The target is a coenzyme Q-binding protein COQ10 START domain-containing protein from Alphaproteobacteria.

Target sequence: MQVYVSRQISLPAEDLWHHLSDFSGVARFHPFVETADQLSASNEGVGARRKCNFYDGKSVVERVIEWEPGRRLKVELSEMNLPVKWALAEMSLSPIDGHETEASISMVFQPKFGLLGALMGVLMMKPMMRKIFSQVLQGLEHHARTGEVIGKGGAPVVKDGLAPA

Starting minibinder sequence: SDDDDEDGTPEERRRRREKAMMYIKMAKAFGFDPAVALERAARHIKDPRLRRAFRRAARRYRRARGEYYDDQ

Modelled complex:
């Protein structure tokens, strides 16, 4: 079962990669991750591991299984206490030109429980995941453009029309 | 019980209830509203007996949570 979203971002791919490649820094731009813990000695490359702690109290462990500097990373998801057999996610950057990038997130996963799990996946999980991933890409763009940390649900740290230092 | 109107053998009725309960457990595990999940699934279930079982489970779930008024 597959979900794919993309966003054209008016920033160079290397600027976006700077934020993606800080693997345990994901909470700075991910609107649903409150904190992320580094679980591996390296914070980059194949074998890098992070625990993402979501605002709702859930968590997931993500391990890098593919790493292509400036272009993409692919993670295996585990320890998420969800009725899925396995899940893989990929964040990719495709330069359009020196000023613009198509950033994308894809996920492939297999729900447990046969036909009922497949119905849940198609009818509920895929629409939710598309919405979440779109918001992650918006958070990445905002953080990369401004340096602001992205809070719960994509709210910026500073929301009141003033940008205190 | 609300299940007395369902067609089929007692074993068939039990299996349909078990499927609805499993769907509720899955919905909760993913953080979805089980009543919404059951109703959406029912629209895609070809077997009319299972479809009715899912719709009944959604109504019972809403009543147990005090959300009876959603279908108004």
């Amino acid at each position: 079962m597959q979900v794919y979203v993309s966003r054209q971002i008016s920033l160079p791919a290397e600027d976006l990669w700077h934020h993606l490649s800080d693997f345990s820094g994901v909470a700075r731009f991910h609107p649903f991750v409150e904190t992320a813990d580094q679980l591996s000695a390296s914070n980059e490359g194949v074998g890098a591991r992070r625990k993402c702690n979501f605002y709702d109290g859930k968590s997931v462990v993500e391990r890098v299984i593919e790493w292509e500097p400036g272009r993409r990373l692919k993670v295996e998801l585990s320890e998420m206490n969800l009725p899925v057999k396995w899940a893989l996610a990929e964040m990719s950057l495709s330069p359009i030109d020196g000023h613009e990038t198509e950033a994308s997130i894809s996920m492939v996963f297999q729900p447990k429980f046969g036909l009922l799990g497949a119905l849940m996946g198609v009818l509920m999980m895929k629409p939710m995941m598309r919405k979440i991933f779109s918001q992650v890409l918006q958070g990445l763009e905002h953080h990369a453009r401004t340096g602001e940390v992205i809070g719960k649900g994509g709210a910026p740290v500073v929301k009141d029309g003033l940008a205190p230092a | 019980s609300d299940d007395d109107d369902e067609d089929g053998t007692p074993e068939e009725r039990r299996r349909r209830r078990e499927k609805a309960m499993m769907y509720i457990k899955m919905a909760k595990a993913f953080g979805f509203d089980p009543a919404v999940a059951l109703e959406r699934a029912a629209r895609h279930i070809k077997d009319p007996r299972l479809r009715r079982a899912f719709r009944r489970a959604a109504r019972r779930y809403r009543r147990a949570r005090g959300e009876y008024y959603d279908d108004q």

Every structure and effect described here comes from computational prediction of the interface, and none is measured.

The first variant of the binder is Ala27Asn + Ala29Gln + Arg40Leu + Phe54Ile. Ala27 and Phe54 graze target Met120 and Leu116, respectively, and Ala29 rests on target Pro83. Arg40 lies against target Leu123 and Met124 and hydrogen-bonds to the Leu123 backbone. The expectation is that these changes greatly weaken binding. No reliable pose emerges. Leucine cannot make the arginine's hydrogen bond, but the four effects cannot be separated.

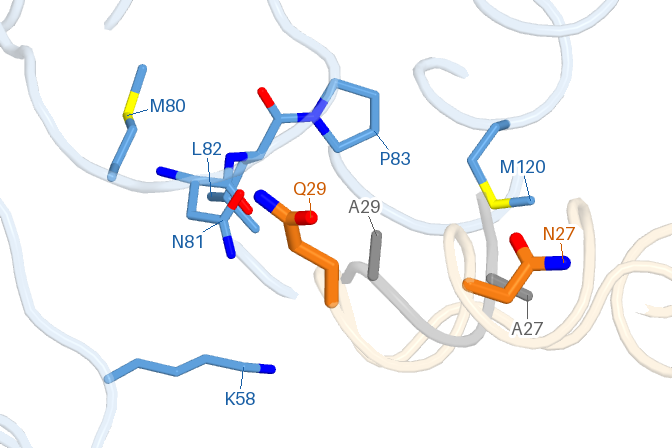
Ala29Gln and Ala27Asn laid onto the earlier pose near target Pro83 and Met120, with old side chains gray, new ones orange and target residues blue. Throughout, dashed lines are the polar contacts of just the one model drawn; the discussion ignores those that don't recur across predictions.

Met26Asn alters a residue in binder helix 1 that nestles against target Phe113, Leu116 and Gly117. Put simply, the change is predicted to make the binder hold far less tightly. Its placement becomes uncertain, probably because a short, polar amide cannot fill a nonpolar site suited to a long, flexible methionine.

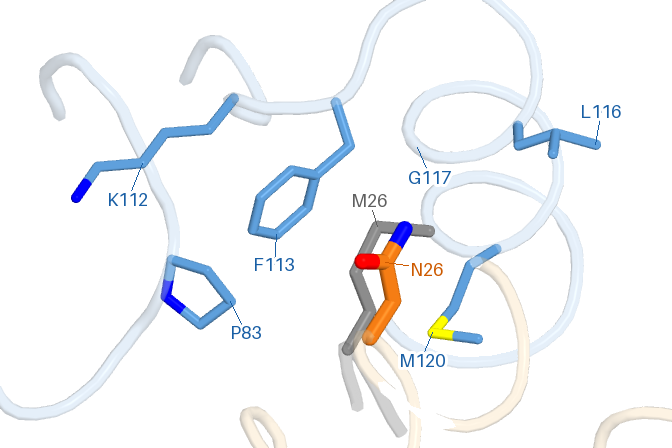
Met26Asn beside target Phe113, Leu116 and Gly117.

In Lys19Arg + Tyr23Arg + Arg40Asp + Ile45Leu, the original Lys19 touches target Leu116, and Ile45 brushes target Leu119. Tyr23 covers target Leu116, Leu119 and Met120 and hydrogen-bonds to the Met120 backbone, while Arg40 engages target Leu123 and Met124. Carrying these changes, the binder is severely impaired in predicted binding relative to the current lead, still the starting design. The model finds no dependable arrangement. New charges facing a hydrophobic target helix are a plausible cause.

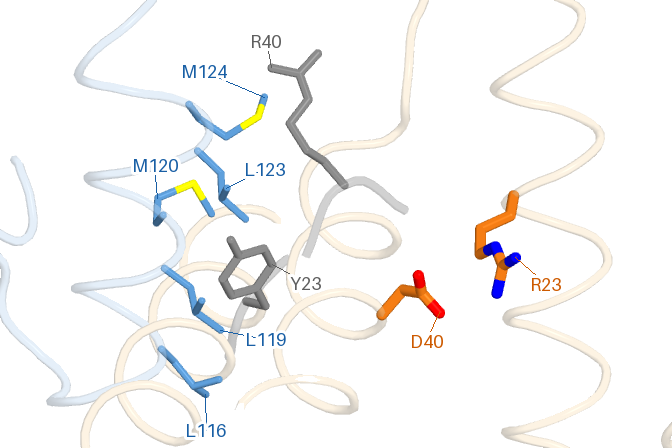
Tyr23Arg and Arg40Asp laid onto the earlier pose near target Leu119, Met120, Leu123 and Met124.

Met22Leu + Tyr23Leu + Ala29Ile + His44Phe replaces Met22, which meets target Phe113 and Leu116, and His44, which meets target Leu123, along with the Tyr23 ring and the alanine on target Pro83. By the model's reckoning, this variant is a weaker binder than the current lead. Leu22 keeps only target Leu116, Ile29 shifts to target Phe113, and Phe44 stays on target Leu123. Leu23 retains only target Met120, without the hydrogen bond, and binder Met26, Phe30 and Phe32 each lose some contact. Losing the broad ring at 23 may contribute.

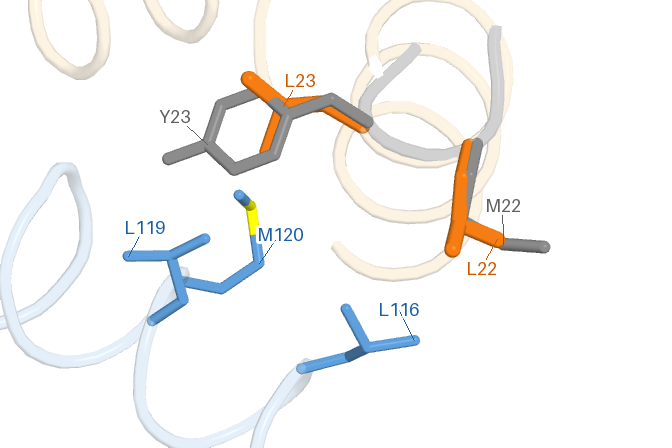
Tyr23Leu and Met22Leu near target Leu116, Leu119 and Met120, with the old binder laid onto the new pose.

Phe30Ala removes a helix 1 ring that contacts target Leu82, Pro83, Val84, Met120 and Met125. In the modelled complex, this variant binds about as favorably as the current lead. Ala30 only skims target Asn81, Leu82 and Pro83, and binder Ala29 leaves that proline. The contacts do not explain this tolerance, but the ring apparently gives little net benefit. The change is not kept.

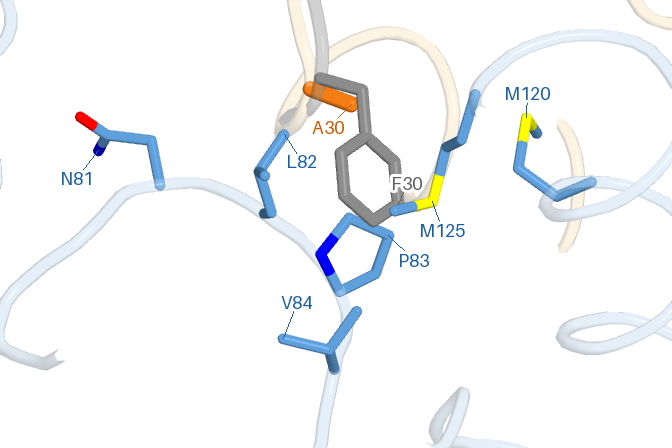
Phe30Ala among target Leu82, Pro83, Val84, Met120 and Met125.

Phe30Leu + Val36Ser + Ala37Val + His44Tyr alters the same ring and three positions in binder helix 2. There, Val36 grazes target Met124, Ala37 sits against it, and His44 touches target Leu123. The set is expected to weaken binding sharply, and no trustworthy pose results. Since the Phe30 ring is dispensable, its loss alone is an unlikely cause. Crowding by a branched valine at 37 is one possibility.

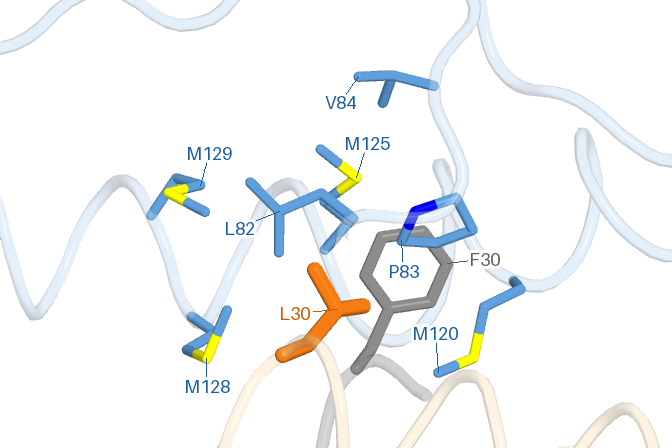
Phe30Leu near target Leu82, Pro83, Met120 and Met125.

Tyr23Phe deletes the hydroxyl from the binder ring that spans target Leu116, Leu119 and Met120 and bonds to the Met120 backbone. The binder is predicted to hold less tightly as a result. Phe23 still meets target Leu119 and Met120, but the hydrogen bond and the Leu116 contact are gone. In this setting, the hydroxyl may help to seat the ring.

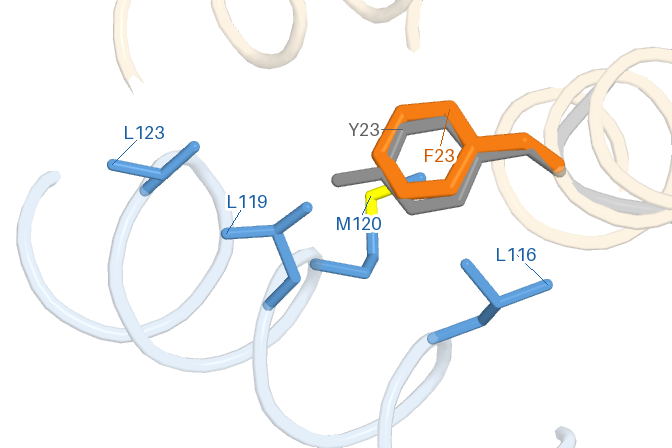
Tyr23Phe against target Leu116, Leu119 and Met120.

Met22Glu + Tyr23Ile + Met26Phe + Phe30Tyr changes much of the contact face of helix 1. The original residues together cover target Phe113, the helix carrying Leu116 and Met120, and the loop around Pro83. With these changes, modelled binding falls far below that of the current lead, and the docking is unresolved. A carboxylate beside nonpolar residues, the lost ring at 23 and a rigid ring at 26 could each be responsible.

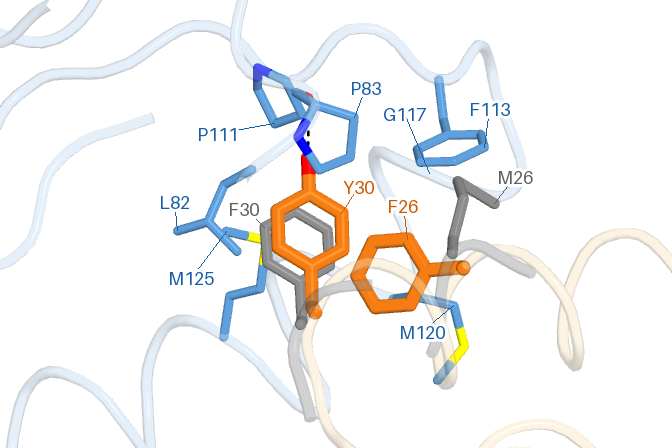
Phe30Tyr and Met26Phe near target Pro83, Phe113, Gly117 and Met120.

Ala27Met + Ala29Tyr + Arg40Ile + Ala41Leu enlarges three alanines and replaces the arginine bonded to the target Leu123 backbone. Ala29 rests on target Pro83, while Ala27 and Ala41 lightly touch target Met120 and Leu123, respectively. The model rates this variant a much weaker binder than the current lead and cannot place it with confidence. So much added bulk may keep the two surfaces from closing.

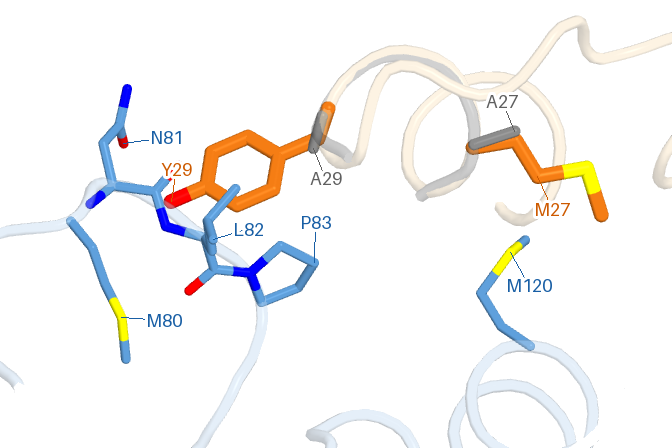
Ala29Tyr and Ala27Met laid onto the earlier pose near target Asn81, Pro83 and Met120.

Met22Leu, on its own, replaces the binder methionine lying against target Phe113 and Leu116. In the computed complex, the variant binds more favorably and becomes the current lead. Leu22 keeps only target Phe113, but binder Met26 now also reaches target Pro83, and binder Phe54 settles onto target Leu116. The compact leucine may let its neighbors fit more closely. Its earlier appearance in a weaker variant shows how accompanying changes can mask a useful one.

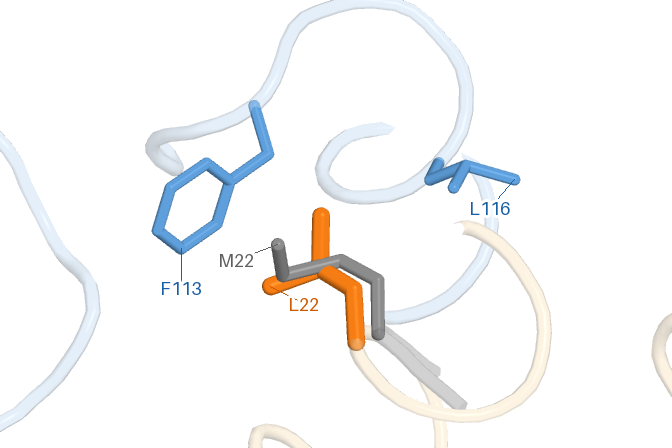
Met22Leu beside target Phe113 and Leu116.

Ala29Tyr places a large ring where the binder's alanine touches target Pro83. The expectation is that it weakens binding substantially. Tyr29 nonetheless contacts target Lys58, Asn81 and Leu82, with hydrogen bonds to Lys58 and to the Met80 and Asn81 backbones. Elsewhere, binder Phe30 trades target Val84 for Met128, Phe32 leaves target Met125, and Arg40 loses its hydrogen bond, although Met26 gains target Met120. With Phe30 next door, the tyrosine seems to be accommodated at the expense of the wider interface.

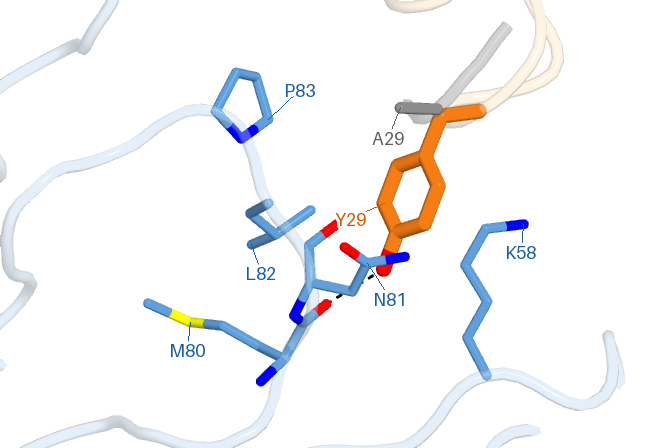
Ala29Tyr beside target Lys58, Met80, Asn81, Leu82 and Pro83.

Phe30Ile + Ala37Gly + Ile45Val + Phe54Tyr involves the ring between target Pro83 and Met125 and the alanine on target Met124. Ile45 brushes target Leu119, and Phe54, in binder helix 3, touches target Leu116. These changes are predicted to loosen the binder's hold greatly, and no convincing pose is found. Glycine may destabilize helix 2, and branched isoleucine may fit poorly at 30, but neither is tested alone.

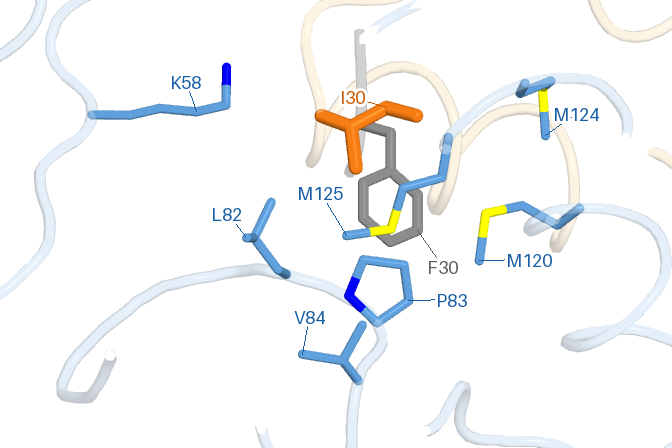
Phe30Ile near target Leu82, Pro83, Met120 and Met125.

In Lys28Arg + Phe30Leu + Arg40Leu + Ile45Thr, the original Lys28 and Ile45 make marginal contact with target Lys58 and Leu119, respectively. Phe30 lies by the target Pro83 loop, and Arg40 bonds to the target Leu123 backbone. Carrying this set, the binder is heavily impaired in computed binding relative to the current lead. Its position is again undetermined. Loss of the arginine is a recurring suspect, though always in company with other changes.

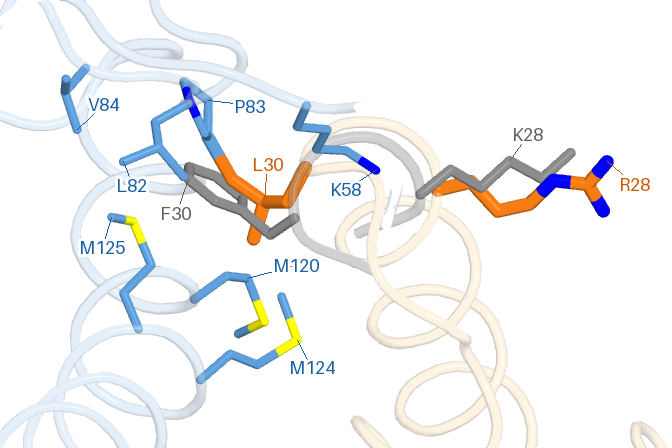
Phe30Leu and Lys28Arg near target Lys58, Leu82 and Pro83.

Leu22Phe + Phe30Trp + Phe32Glu + Ala41Val enlarges the residues by target Phe113, by target Pro83, and at the edge of target Leu119 and Leu123. It also replaces Phe32, a binder loop residue set among target Met120, Met124, Met125 and Met128. By the model's estimate, this is a far weaker binder than the current lead, with no credible pose. Burying a carboxylate among methionines would be costly, and the larger side chains may add crowding.

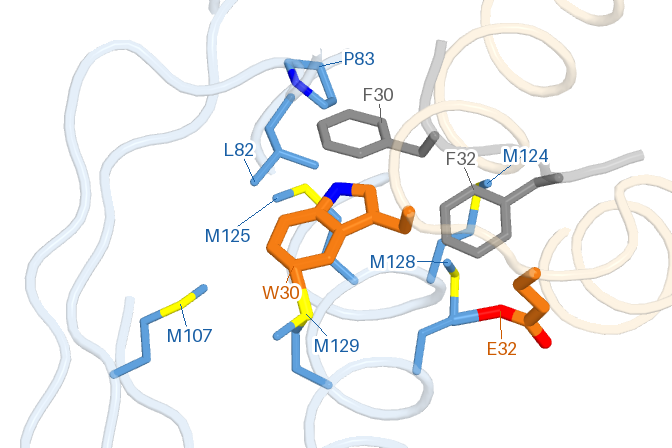
Phe30Trp and Phe32Glu near target Pro83, Met124, Met125 and Met128.

Phe30Ala, now alongside Leu22, again removes the ring touching target Leu82, Pro83, Val84, Met120 and Met125. The modelled complex is about as favorable as that of the current lead. Ala30 grazes target Lys58, Asn81, Leu82 and Pro83, and binder Ala29 again leaves the proline. The ring thus appears dispensable in both backgrounds, though the lead stays unchanged.

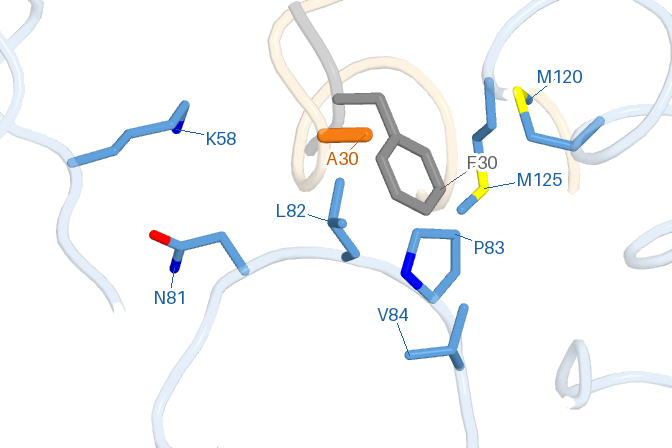
Phe30Ala near target Lys58, Asn81, Leu82 and Pro83.

Met26Ser + Lys28Val + Phe32Glu + Ala41Pro replaces Met26, which spans target Pro83, Phe113, Leu116 and Gly117, and Phe32, in the target's methionine cluster. Lys28 and Ala41 have only glancing contacts, with target Lys58 and with target Leu119 and Leu123. A large loss of binding is expected, and the model settles on no firm pose. Two hydrophobic anchors turn polar while a proline enters helix 2, and any of these could suffice.

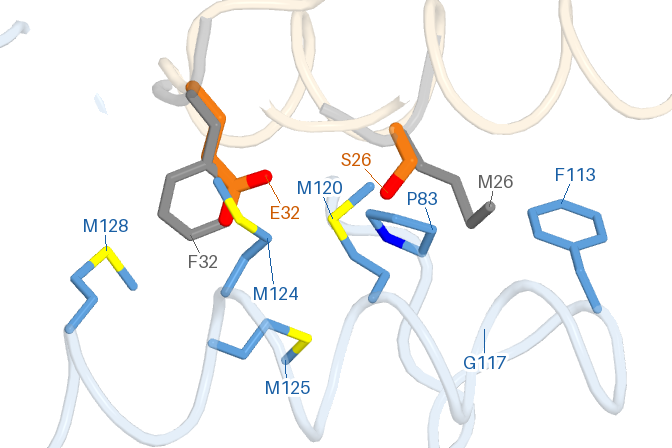
Met26Ser and Phe32Glu laid onto the earlier pose near target Phe113, Gly117, Met124 and Met128.

His44Ile changes the helix 2 residue resting on target Leu123. The binder is predicted to hold about as tightly as before. Ile44 touches target Leu119 as well as Leu123, binder Ile45 gains target Leu119, and binder Leu22 gains target Leu116. An aliphatic side chain seems compatible with these leucines, but the extra contacts bring no clear benefit, and the change is not carried forward.

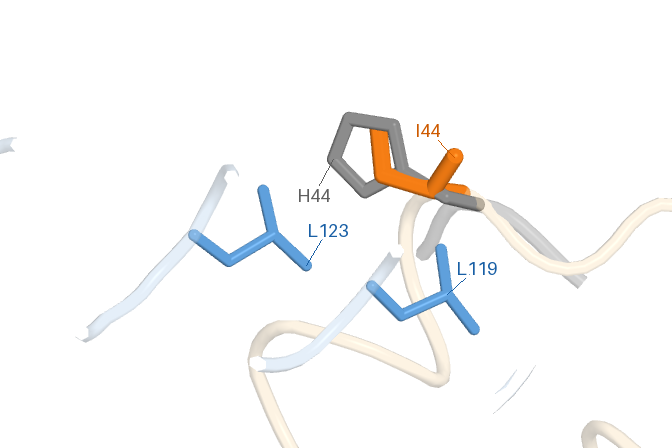
His44Ile beside target Leu119 and Leu123.

Leu22Gln + Ala29Asp + Arg40Lys + Lys46Arg alters the binder's contacts with target Phe113, with target Pro83, and with target Leu123 and Met124. Lys46 has no stable partner on the target. With these changes, the binder is impaired in predicted binding relative to the current lead. Gln22 and Asp29 keep their predecessors' partners, and Arg46 remains free. Lys40 retains only target Met124, without the backbone hydrogen bond, and binder Phe54 leaves target Leu116. The lost bond and the polar groups on nonpolar surfaces are likely contributors.

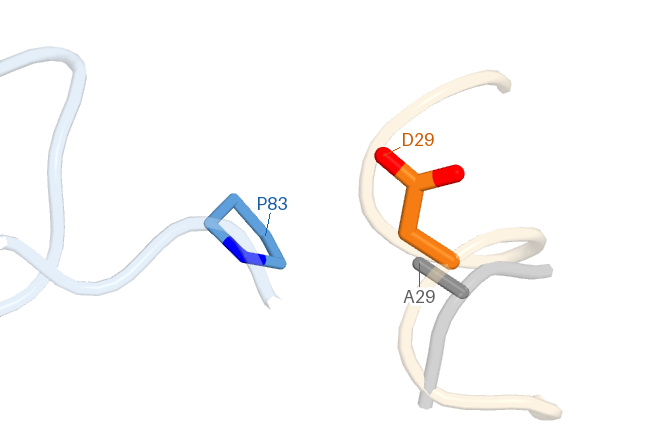
Ala29Asp beside target Pro83.

Tyr23Phe + Ile24Leu + Ala29Tyr + Phe30Ala alters four positions in helix 1. In the current lead, Tyr23 touches target Leu116 and Met120 and bonds to the Met120 backbone, and Ile24 makes no lasting target contact. Ala29 and Phe30 both meet the target Pro83 loop. In the computed complex, this variant binds more favorably and becomes the current lead. Phe23 covers target Leu116, Leu119 and Met120 without the hydrogen bond, while Leu24 stays clear of the target. Tyr29 lies against target Asn81 and Leu82 and bonds to the Met80 backbone. Ala30 only skims the loop, and binder Phe54 leaves target Leu116.

Tried alone, Tyr23Phe and Ala29Tyr are predicted to be harmful and Phe30Ala neutral, so the changes appear to depend on context. Removing the ring at 30 may make room for one at 29: binder Phe32 and Arg40 keep the contacts they lose with Ala29Tyr alone. No variant isolates that pair, however, or the role of Ile24Leu.

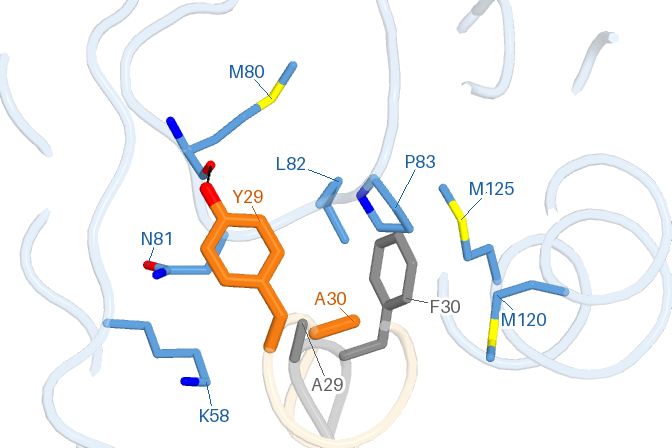
Phe30Ala and Ala29Tyr near target Met80, Asn81, Leu82 and Pro83.

This variant is the best design overall, carrying Met22Leu + Tyr23Phe + Ile24Leu + Ala29Tyr + Phe30Ala. Its interface is modelled with confidence, and its predicted binding is far better than that of the starting design.

Final sequence: SDDDDEDGTPEERRRRREKAMLFLKMAKYAGFDPAVALERAARHIKDPRLRRAFRRAARRYRRARGEYYDDQ

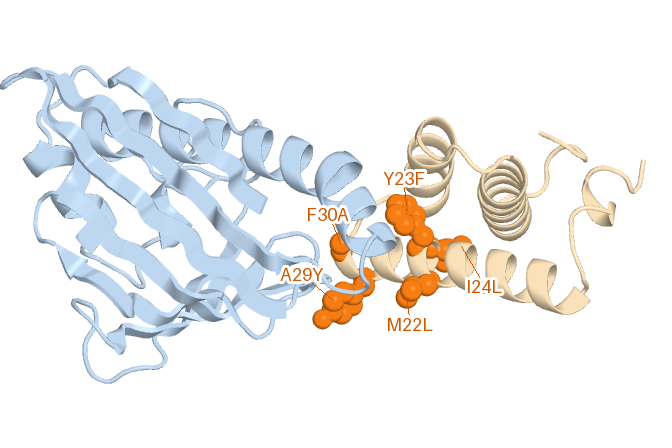
The whole final complex, with the target pale blue, the binder pale orange and side chains that differ from the start as orange spheres.

The predictions favor a largely hydrophobic binder face along the target's leucine- and methionine-rich stretch from Leu116 to Met128. On the binder, they favor leucine at 22 against target Phe113, methionine at 26 over target Leu116 and Gly117, and an aromatic ring at 23 across target Leu116, Leu119 and Met120. Tyrosine does better at 23 in the starting design, while phenylalanine serves in the final combination. Binder Phe32 in the methionine cluster, a small Ala37 against target Met124, and Arg40 bonded to the target Leu123 backbone complete the core, although none of these three is tested singly. Position 44 accepts histidine or isoleucine. At the target loop from Met80 to Pro83, tyrosine at 29 is favored only in the combination that includes alanine at 30.

The predictions disfavor a short polar residue at 26 and a tyrosine at 29 beside Phe30. Less certainly, they argue against new charges at 22, 23 or 32, replacing Arg40, and glycine or proline in helix 2. Extra contacts alone do not ensure better predicted binding, and a side chain is best judged together with its neighbors.